The target is a ferroxidase from Dothideomycetes.

Target sequence: MPDSADPAPPEREAHESLAKEPTDITYEEYHQHADAYLEELVNRLEQEQEKRQDLEVEYASGVLEVAIVSKGIYVLNKQPPNKQIWLSSPLSGPKRFDWVVVGESMNQKQGSGIGDWIYLRDGTSLTALLKKELGVELGVDQDIASATTK

Starting minibinder: QDEKIKEQLSKLEKLASKSPKLKEILDKRLKDALSNVADIKEEDIQKFFKEFPRAMNEMDEEDDDDDGLSIEEEHKIDEVLWDLYEILFNQ

Predicted complex (target, then binder):
Amino acid sequence: MPDSADPAPPEREAHESLAKEPTDITYEEYHQHADAYLEELVNRLEQEQEKRQDLEVEYASGVLEVAIVSKGIYVLNKQPPNKQIWLSSPLSGPKRFDWVVVGESMNQKQGSGIGDWIYLRDGTSLTALLKKELGVELGVDQDIASATTK
Amino acid sequence: QDEKIKEQLSKLEKLASKSPKLKEILDKRLKDALSNVADIKEEDIQKFFKEFPRAMNEMDEEDDDDDGLSIEEEHKIDEVLWDLYEILFNQ
């Protein structure tokens, strides 16, 4: 079978435009992104806390603690030396997330891309994890909705 | 596993020798939580990894940003803490 050369199929479909590597950001940009993310998360958890009696949230000194009676205690913290957010989940264990920006070539401006906190070891999105484990919906869906409405 | 934990603790103590604030945090939090490596409970691990970053971040919010550690030394501390976190969580 001399004709069975292995053409590497182009796995670069439309979804392959997503980056899988940390975005190189400054220390200042890191704090802006991390603080904005955690503040939005706190706001959403406080809204849930108003509707529920089994959830308590505390945010101080860059450490977010979310106590849920049926699940345990989640801790998220800023880890500035590595420009990361670290997570301790009673279900999924320790994870550390890097800031990753994808998909900005159409709007000609830097910063118009969509950023996300990604655990690059396995591709886990922090936002997806929080939705799955805590039921909290964060900025990625809202950013898309904002771009189409208002 | 005990041997890996002791190695990482030794690295932390060496790095902390240049920072009195970090040494105080390690002596209070790490000594209590890990004084008996063979009998570490999951709640002790979670308490340490909640309180230690909180204490470190409060140090950075002080008026004096110069705690005697370079950026490279802080990065090394971060990696040792991450290694400890994984070892302790996996037992």
């Amino acid at each position: 079978m001399p004709d069975s050369a292995d053409p590497a199929p182009p796995e670069r479909e439309a979804h392959e435009s997503l980056a899988k590597e940390p975005t190189d950001i400054t220390y200042e940009e890191y704090h802006q992104h991390a603080d904005a993310y955690l503040e939005e998360l706190v706001n959403r958890l406080e809204q849930e806390q108003e509707k529920r009696q089994d959830l308590e949230v505390e945010y101080a000194s860059g450490v977010l603690e979310v106590a849920i009676v049926s699940k345990g205690i989640y801790v998220l913290n800023k880890q500035p030396p590595n420009k990361q957010i670290w997570l301790s989940s009673p279900l999924s264990g320790p994870k550390r997330f890097d800031w990753v920006v994808v998909g900005e070539s159409m709007n000609q401006k830097q910063g118009s891309g969509i950023g996300d906190w990604i655990y690059l070891r396995d591709g886990t999105s922090l936002t997806a994890l929080l939705k799955k484990e805590l039921g909290v919906e964060l900025g990625v869906d809202q950013d898309i909705a904002s771009a189409t409405t208002k | 596993q005990d041997e890996k934990i002791k190695e990482q603790l030794s690295k932390l103590e060496k790095l902390a020798s240049k920072s009195p604030k970090l040494k105080e945090i390690l002596d209070k939090r790490l000594k209590d939580a890990l004084s008996n490596v063979a009998d570490i409970k999951e709640e002790d691990i979670q308490k340490f990894f909640k309180e230690f970053p909180r204490a470190m971040n409060e140090m950075d919010e002080e008026d004096d940003d110069d705690d005697g550690l370079s950026i490279e030394e802080e990065h090394k501390i971060d990696e040792v803490l991450w290694d400890l976190y994984e070892i302790l969580f996996n037992q």

All structures and binding changes described here are computed predictions, unconfirmed by measurement.

## Round 1: His75Tyr

Consider His75Tyr, in binder helix 4: predicted affinity is about the same as for the starting design, which remains the reference. Histidine hydrogen-bonds to Asn82 in a target helix, whereas tyrosine rests against neighbouring Pro81. The pose shifts, and new contacts, including a salt bridge from binder Asp83 to target Arg96, may offset the lost bond.

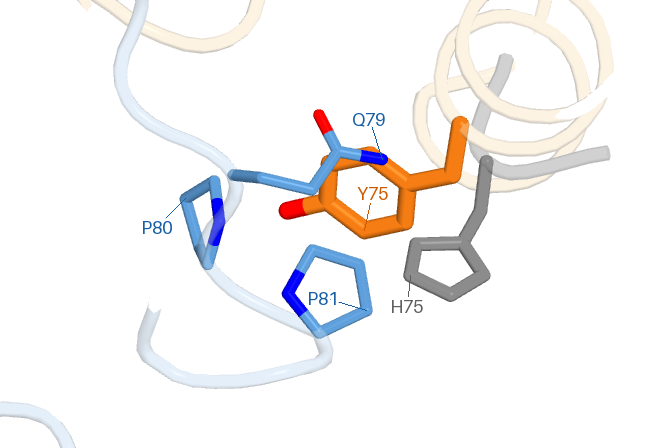
His75Tyr near target Gln79, Pro80 and Pro81, with the old binder overlaid on the new pose (old side chain gray, new orange, target residues blue). Each close-up shows one of several predicted models, with close polar atoms joined by dashes; some don't hold up in repeat predictions, and the text doesn't count them.

## Round 2: Glu42Tyr + Tyr85Glu

Glu42Tyr + Tyr85Glu greatly improves predicted affinity and becomes the reference. In helix 3, Glu42 has no steady target contact, but tyrosine reaches a target loop, lying against Ser89 and hydrogen-bonding to its backbone and to Ser88. In helix 4, Glu85 retains the old tyrosine's bond to target Ser88 and contact with Pro94. Binder Gln46 also engages target Ile73. The new anchor at 42 is a plausible cause, though neither mutation is tested alone.

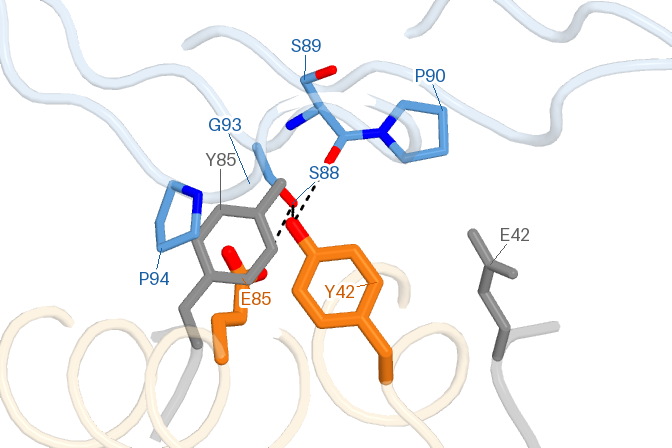
Glu42Tyr + Tyr85Glu beside target Ser88, Ser89 and Pro94, with the old binder overlaid on the new pose.

## Round 3: His75Tyr

Binding after His75Tyr, now made on the new reference, is predicted to be weaker. Here histidine hydrogen-bonds to target Gln79 and Asn82 and nestles against Pro81 and Trp86. Tyrosine keeps Pro81 and Asn82 but loses Gln79 and Trp86. The compact imidazole, with its donor and acceptor nitrogens, probably fits better, and has more to lose than in round 1.

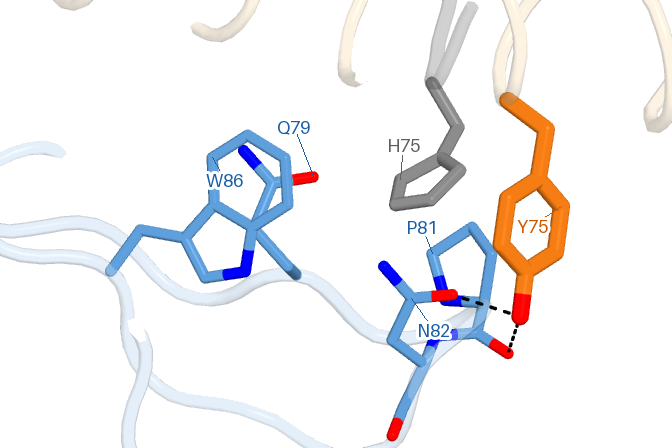
His75Tyr among target Gln79, Pro81, Asn82 and Trp86.

## Round 4: Phe89Tyr

For the Phe89Tyr variant, we'd expect weaker binding than the reference's. Near the end of helix 4, phenylalanine lies along the target loop from Leu91 to Pro94. Tyrosine preserves this and adds a hydrogen bond to the Leu91 backbone, while binder Phe49 loses touch with target Ser88. The local contacts do not explain the decline.

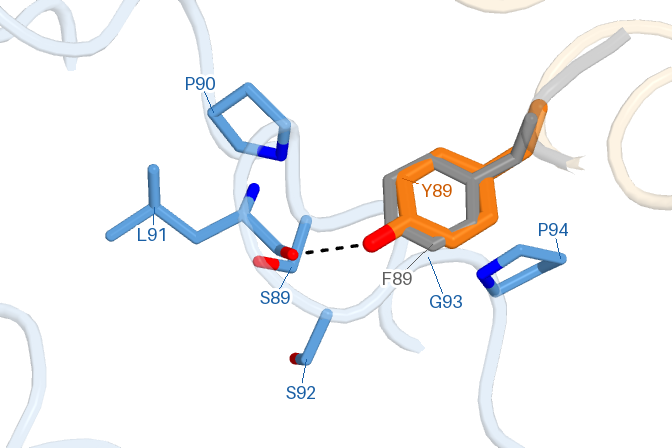
Phe89Tyr against target residues Ser89 to Pro94.

## Round 5: Ile71Leu + Phe89Leu

In the Ile71Leu + Phe89Leu variant, the modelled interaction is greatly weakened. Either side chain at binder position 71 contacts target Pro81. Leu89, however, only grazes target Pro90 and Gly93, giving up the ring's broad contact with the loop. Losing that flat surface is the likelier cause, although binder His75 also parts from target Gln79 and the mutations are not separated.

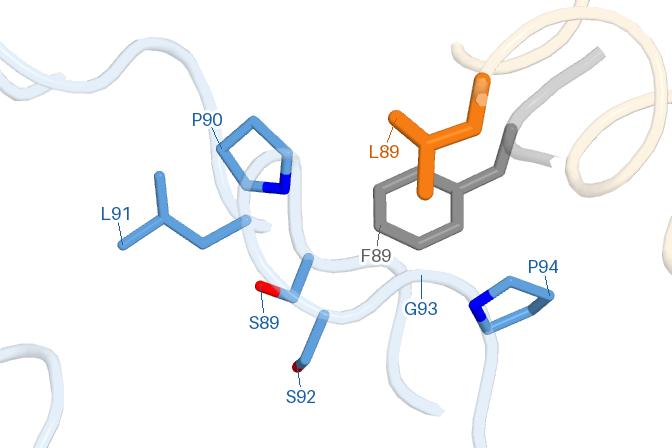
Phe89Leu beside target residues Ser89 to Pro94.

## Round 6: His75Asn + Phe89His

Consider His75Asn + Phe89His: predicted affinity falls far below the reference's. Asn75 touches only target Pro81, losing the bonds to Gln79 and Asn82 and the contact with Trp86. His89 hydrogen-bonds to the backbone of target Leu91 and Gly93 but no longer reaches Pro94. Both replacements are smaller, and the new polar contacts apparently cannot make up for the lost fit.

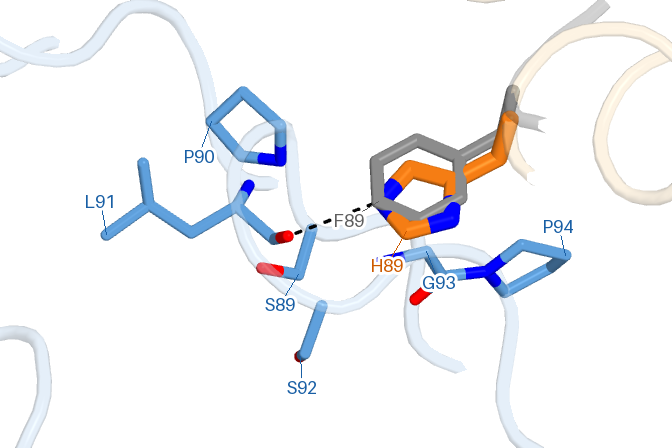
Phe89His against target residues Ser89 to Pro94.

## Round 7: Arg54Lys

Arg54Lys, in helix 3, weakens predicted affinity. Arginine forms a salt bridge with target Glu58 and hydrogen-bonds to the backbone of Glu58, Ala60 and Val63, on the strands flanking the Ser61 turn. Lysine keeps the salt bridge and contact with Ser61 but none of the backbone bonds. Charge alone seems insufficient, since an amine cannot reproduce the guanidinium group's spread of donors.

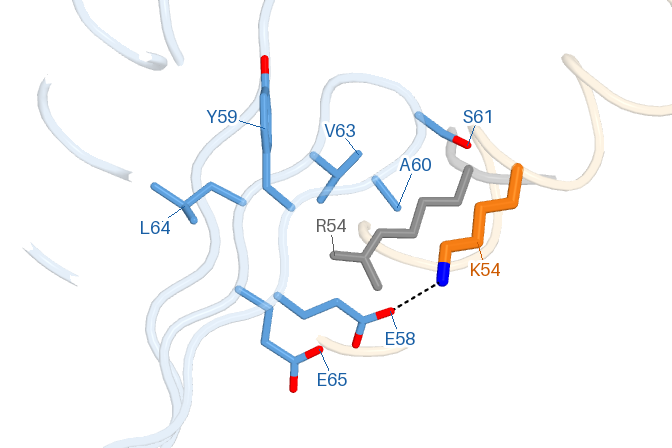
Arg54Lys near target Glu58, Ala60, Ser61 and Val63.

## Round 8: Pro53Ser

Binding after Pro53Ser is predicted to be stronger, and this variant becomes the reference. Proline, within helix 3, rests on target Val63; serine instead hydrogen-bonds to Asn77 on a target strand. Binder Glu43 and Lys47 gain contact with target Ile73, and Lys50 forms a salt bridge with target Glu58. The hydroxyl may account for the gain, as may restoring the backbone NH that proline denies a helix.

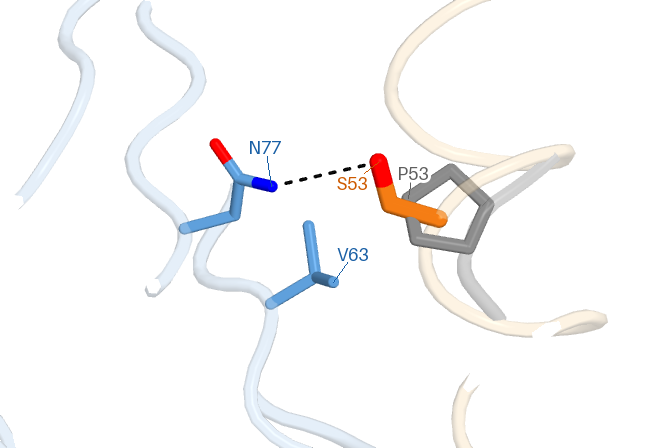
Pro53Ser with target Val63 and Asn77.

## Round 9: Tyr42Asn + Asp78Ser

For the Tyr42Asn + Asp78Ser variant, we'd expect binding to be weaker than the reference's. Asn42 makes no lasting contact, abandoning target Ser88 and Ser89. In helix 4, Ser78 retains aspartate's bond to target Gln79 and contact with Trp86. The pose shifts, and binder Glu43 and Lys47 leave target Ile73. This points to the loss of tyrosine's reach, without isolating it.

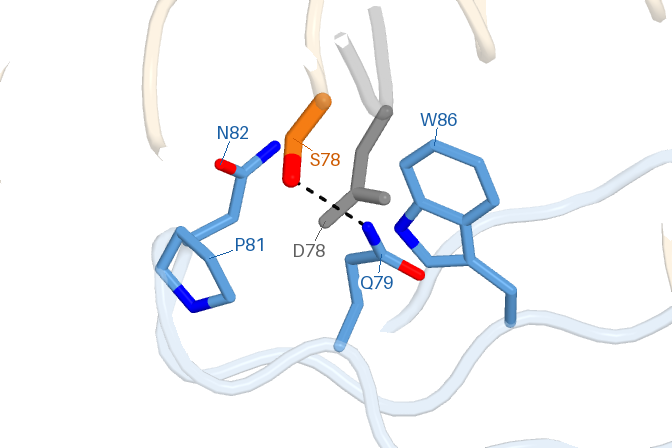
Asp78Ser near target Gln79 and Trp86, with the old binder overlaid on the new pose.

## Round 10: Arg54Trp + Asn57His

In the Arg54Trp + Asn57His variant, the computed interaction is much weaker. Trp54 touches only target Ala60, forfeiting arginine's salt bridge and backbone bonds. One helical turn along, His57 still hydrogen-bonds to target Ser61, as asparagine does through that residue's backbone, but binder Glu58 loses its own bond to Ser61. In light of round 7, removing arginine probably does most of the harm.

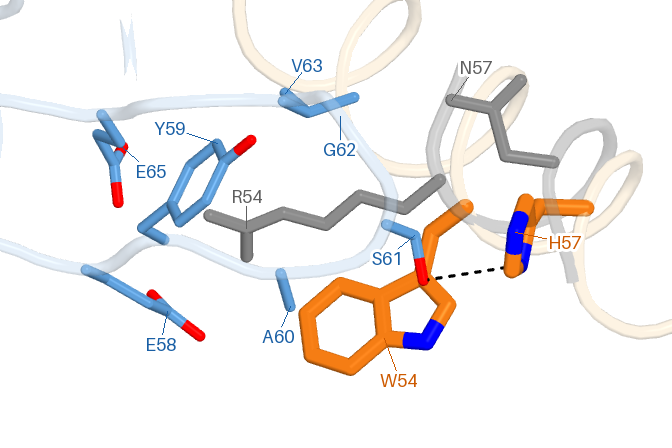
Arg54Trp + Asn57His around target Glu58, Ala60, Ser61 and Val63.

## Round 11: Glu86Ile + Phe89Tyr

Consider Glu86Ile + Phe89Tyr: predicted affinity is essentially unchanged, so the reference stays. In helix 4, Glu86 only brushes target Pro94 and Arg121, while isoleucine settles against Pro94. Tyr89 again bonds to the target's Leu91 backbone and also contacts Pro94, but binder His75 loses its bond to target Asn82. Isoleucine's nonpolar contact might offset a cost from tyrosine, though the background differs from round 4.

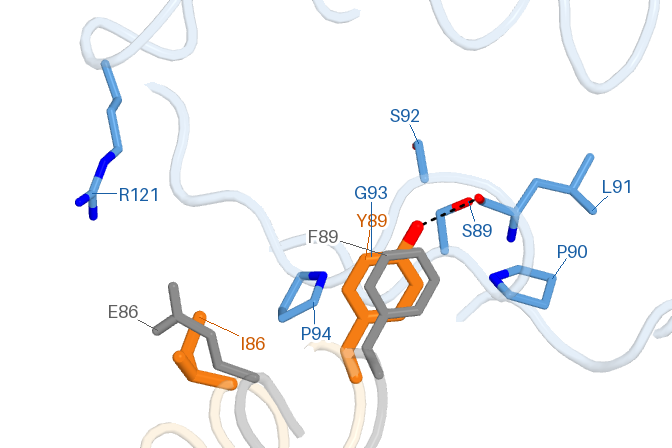
Glu86Ile + Phe89Tyr beside target Leu91, Pro94 and Arg121.

## Round 12: Arg54Leu + Trp82Asp

Arg54Leu + Trp82Asp sharply weakens predicted affinity. Leu54 contacts only target Val63 and cannot supply arginine's polar bonds. In helix 4, Trp82 spans target Trp86, Pro94, Lys95 and Arg96, whereas aspartate touches only Arg96, with no salt bridge despite the opposite charges. Each mutation strips away extensive contacts, so their shares of the loss are unknown.

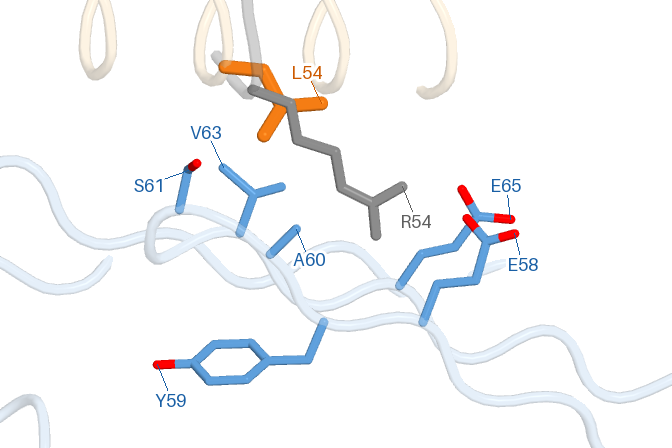
Arg54Leu near target Glu58, Ala60, Ser61 and Val63.

## Round 13: Gln46Leu

Binding after Gln46Leu is expected to be weaker. From helix 3, glutamine bridges target strands, hydrogen-bonding to the Ile73 backbone and to the backbone and side chain of Ser88. Leucine is similar in size but merely leans on Ser88. The exposed backbone here appears to need a polar partner.

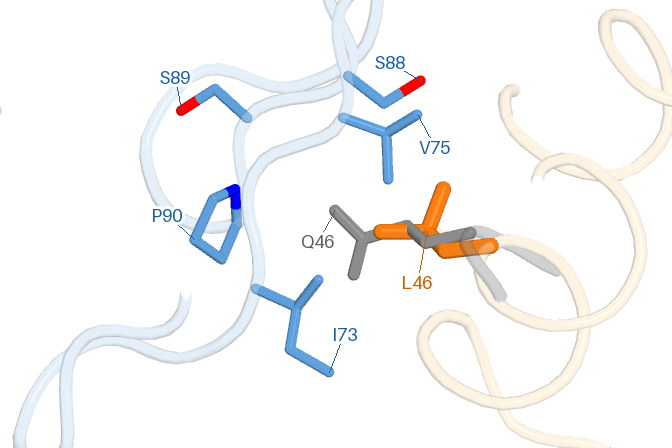
Gln46Leu with target Ile73, Val75 and Ser88.

## Round 14: Asp78Leu + Phe89Trp

For the Asp78Leu + Phe89Trp variant, we'd expect stronger binding, and it becomes the reference. Leu78 gives up aspartate's bond to target Gln79 and only skims that residue and Trp86. Trp89 extends phenylalanine's coverage of target Leu91 to Gly93 to include Pro90 and Pro94, and binder Trp82 gains target Leu87. The broad indole probably suits this proline-flanked loop, though removing the charge at 78 could also contribute.

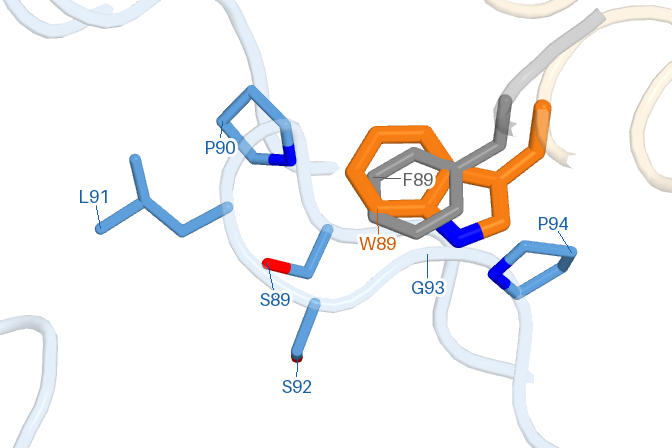
Phe89Trp against target residues Ser89 to Pro94.

## Round 15: Gln46Lys

In the Gln46Lys variant, the predicted interaction is preserved, and the reference is retained. Lysine loses glutamine's bonds to target Ser88 but still donates to the Ile73 backbone, and its long chain lies against Ile73, Val75 and Ser88. Keeping that backbone bond may be why it is tolerated where leucine is not.

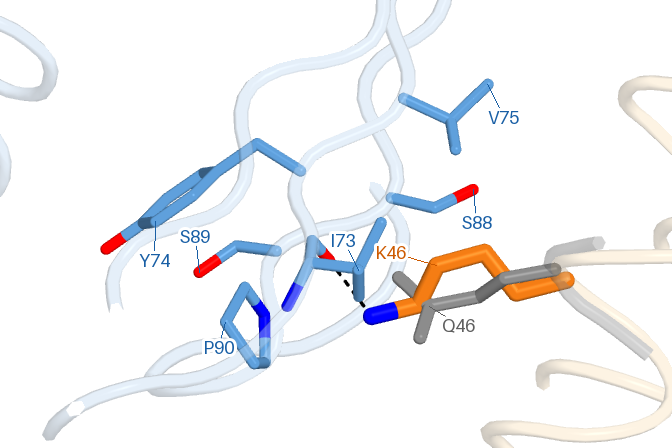
Gln46Lys with target Ile73, Val75 and Ser88.

## The resulting design

The best design comes from round 14 and carries Glu42Tyr + Pro53Ser + Asp78Leu + Tyr85Glu + Phe89Trp. It is predicted to bind far more strongly than the starting design, with a confidently modelled interface.

Final sequence: QDEKIKEQLSKLEKLASKSPKLKEILDKRLKDALSNVADIKYEDIQKFFKEFSRAMNEMDEEDDDDDGLSIEEEHKILEVLWDLEEILWNQ

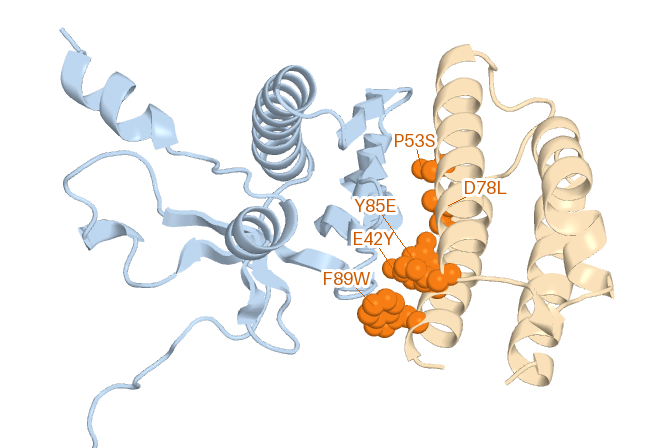
The final complex, with the target pale blue, the binder pale orange and side chains that differ from the start as orange spheres.

## What the target wants

On binder helix 3, the predictions favor side chains that hydrogen-bond to the target, especially its backbone: arginine at 54 for the Glu58 to Val63 turn, and a long donor, glutamine or lysine, at 46 for Ile73. They also favor serine over proline at 53, facing target Asn77, and probably tyrosine at 42, reaching target Ser89.

On helix 4, they favor rings: histidine at 75 beside target Pro81, Asn82 and Trp86, tryptophan at 82 over target Trp86 and Pro94 to Arg96, and tryptophan at 89 along target Pro90 to Pro94. Support for both tryptophans comes from paired mutations. Binder Leu78 and Glu85 make no steady contacts in the final model.

The predictions argue against replacing binder Arg54, even with lysine, making position 46 nonpolar, putting tyrosine at 75, or shrinking the rings at 42, 82 and 89. At 89, covering the loop appears to matter more than adding hydrogen bonds to it.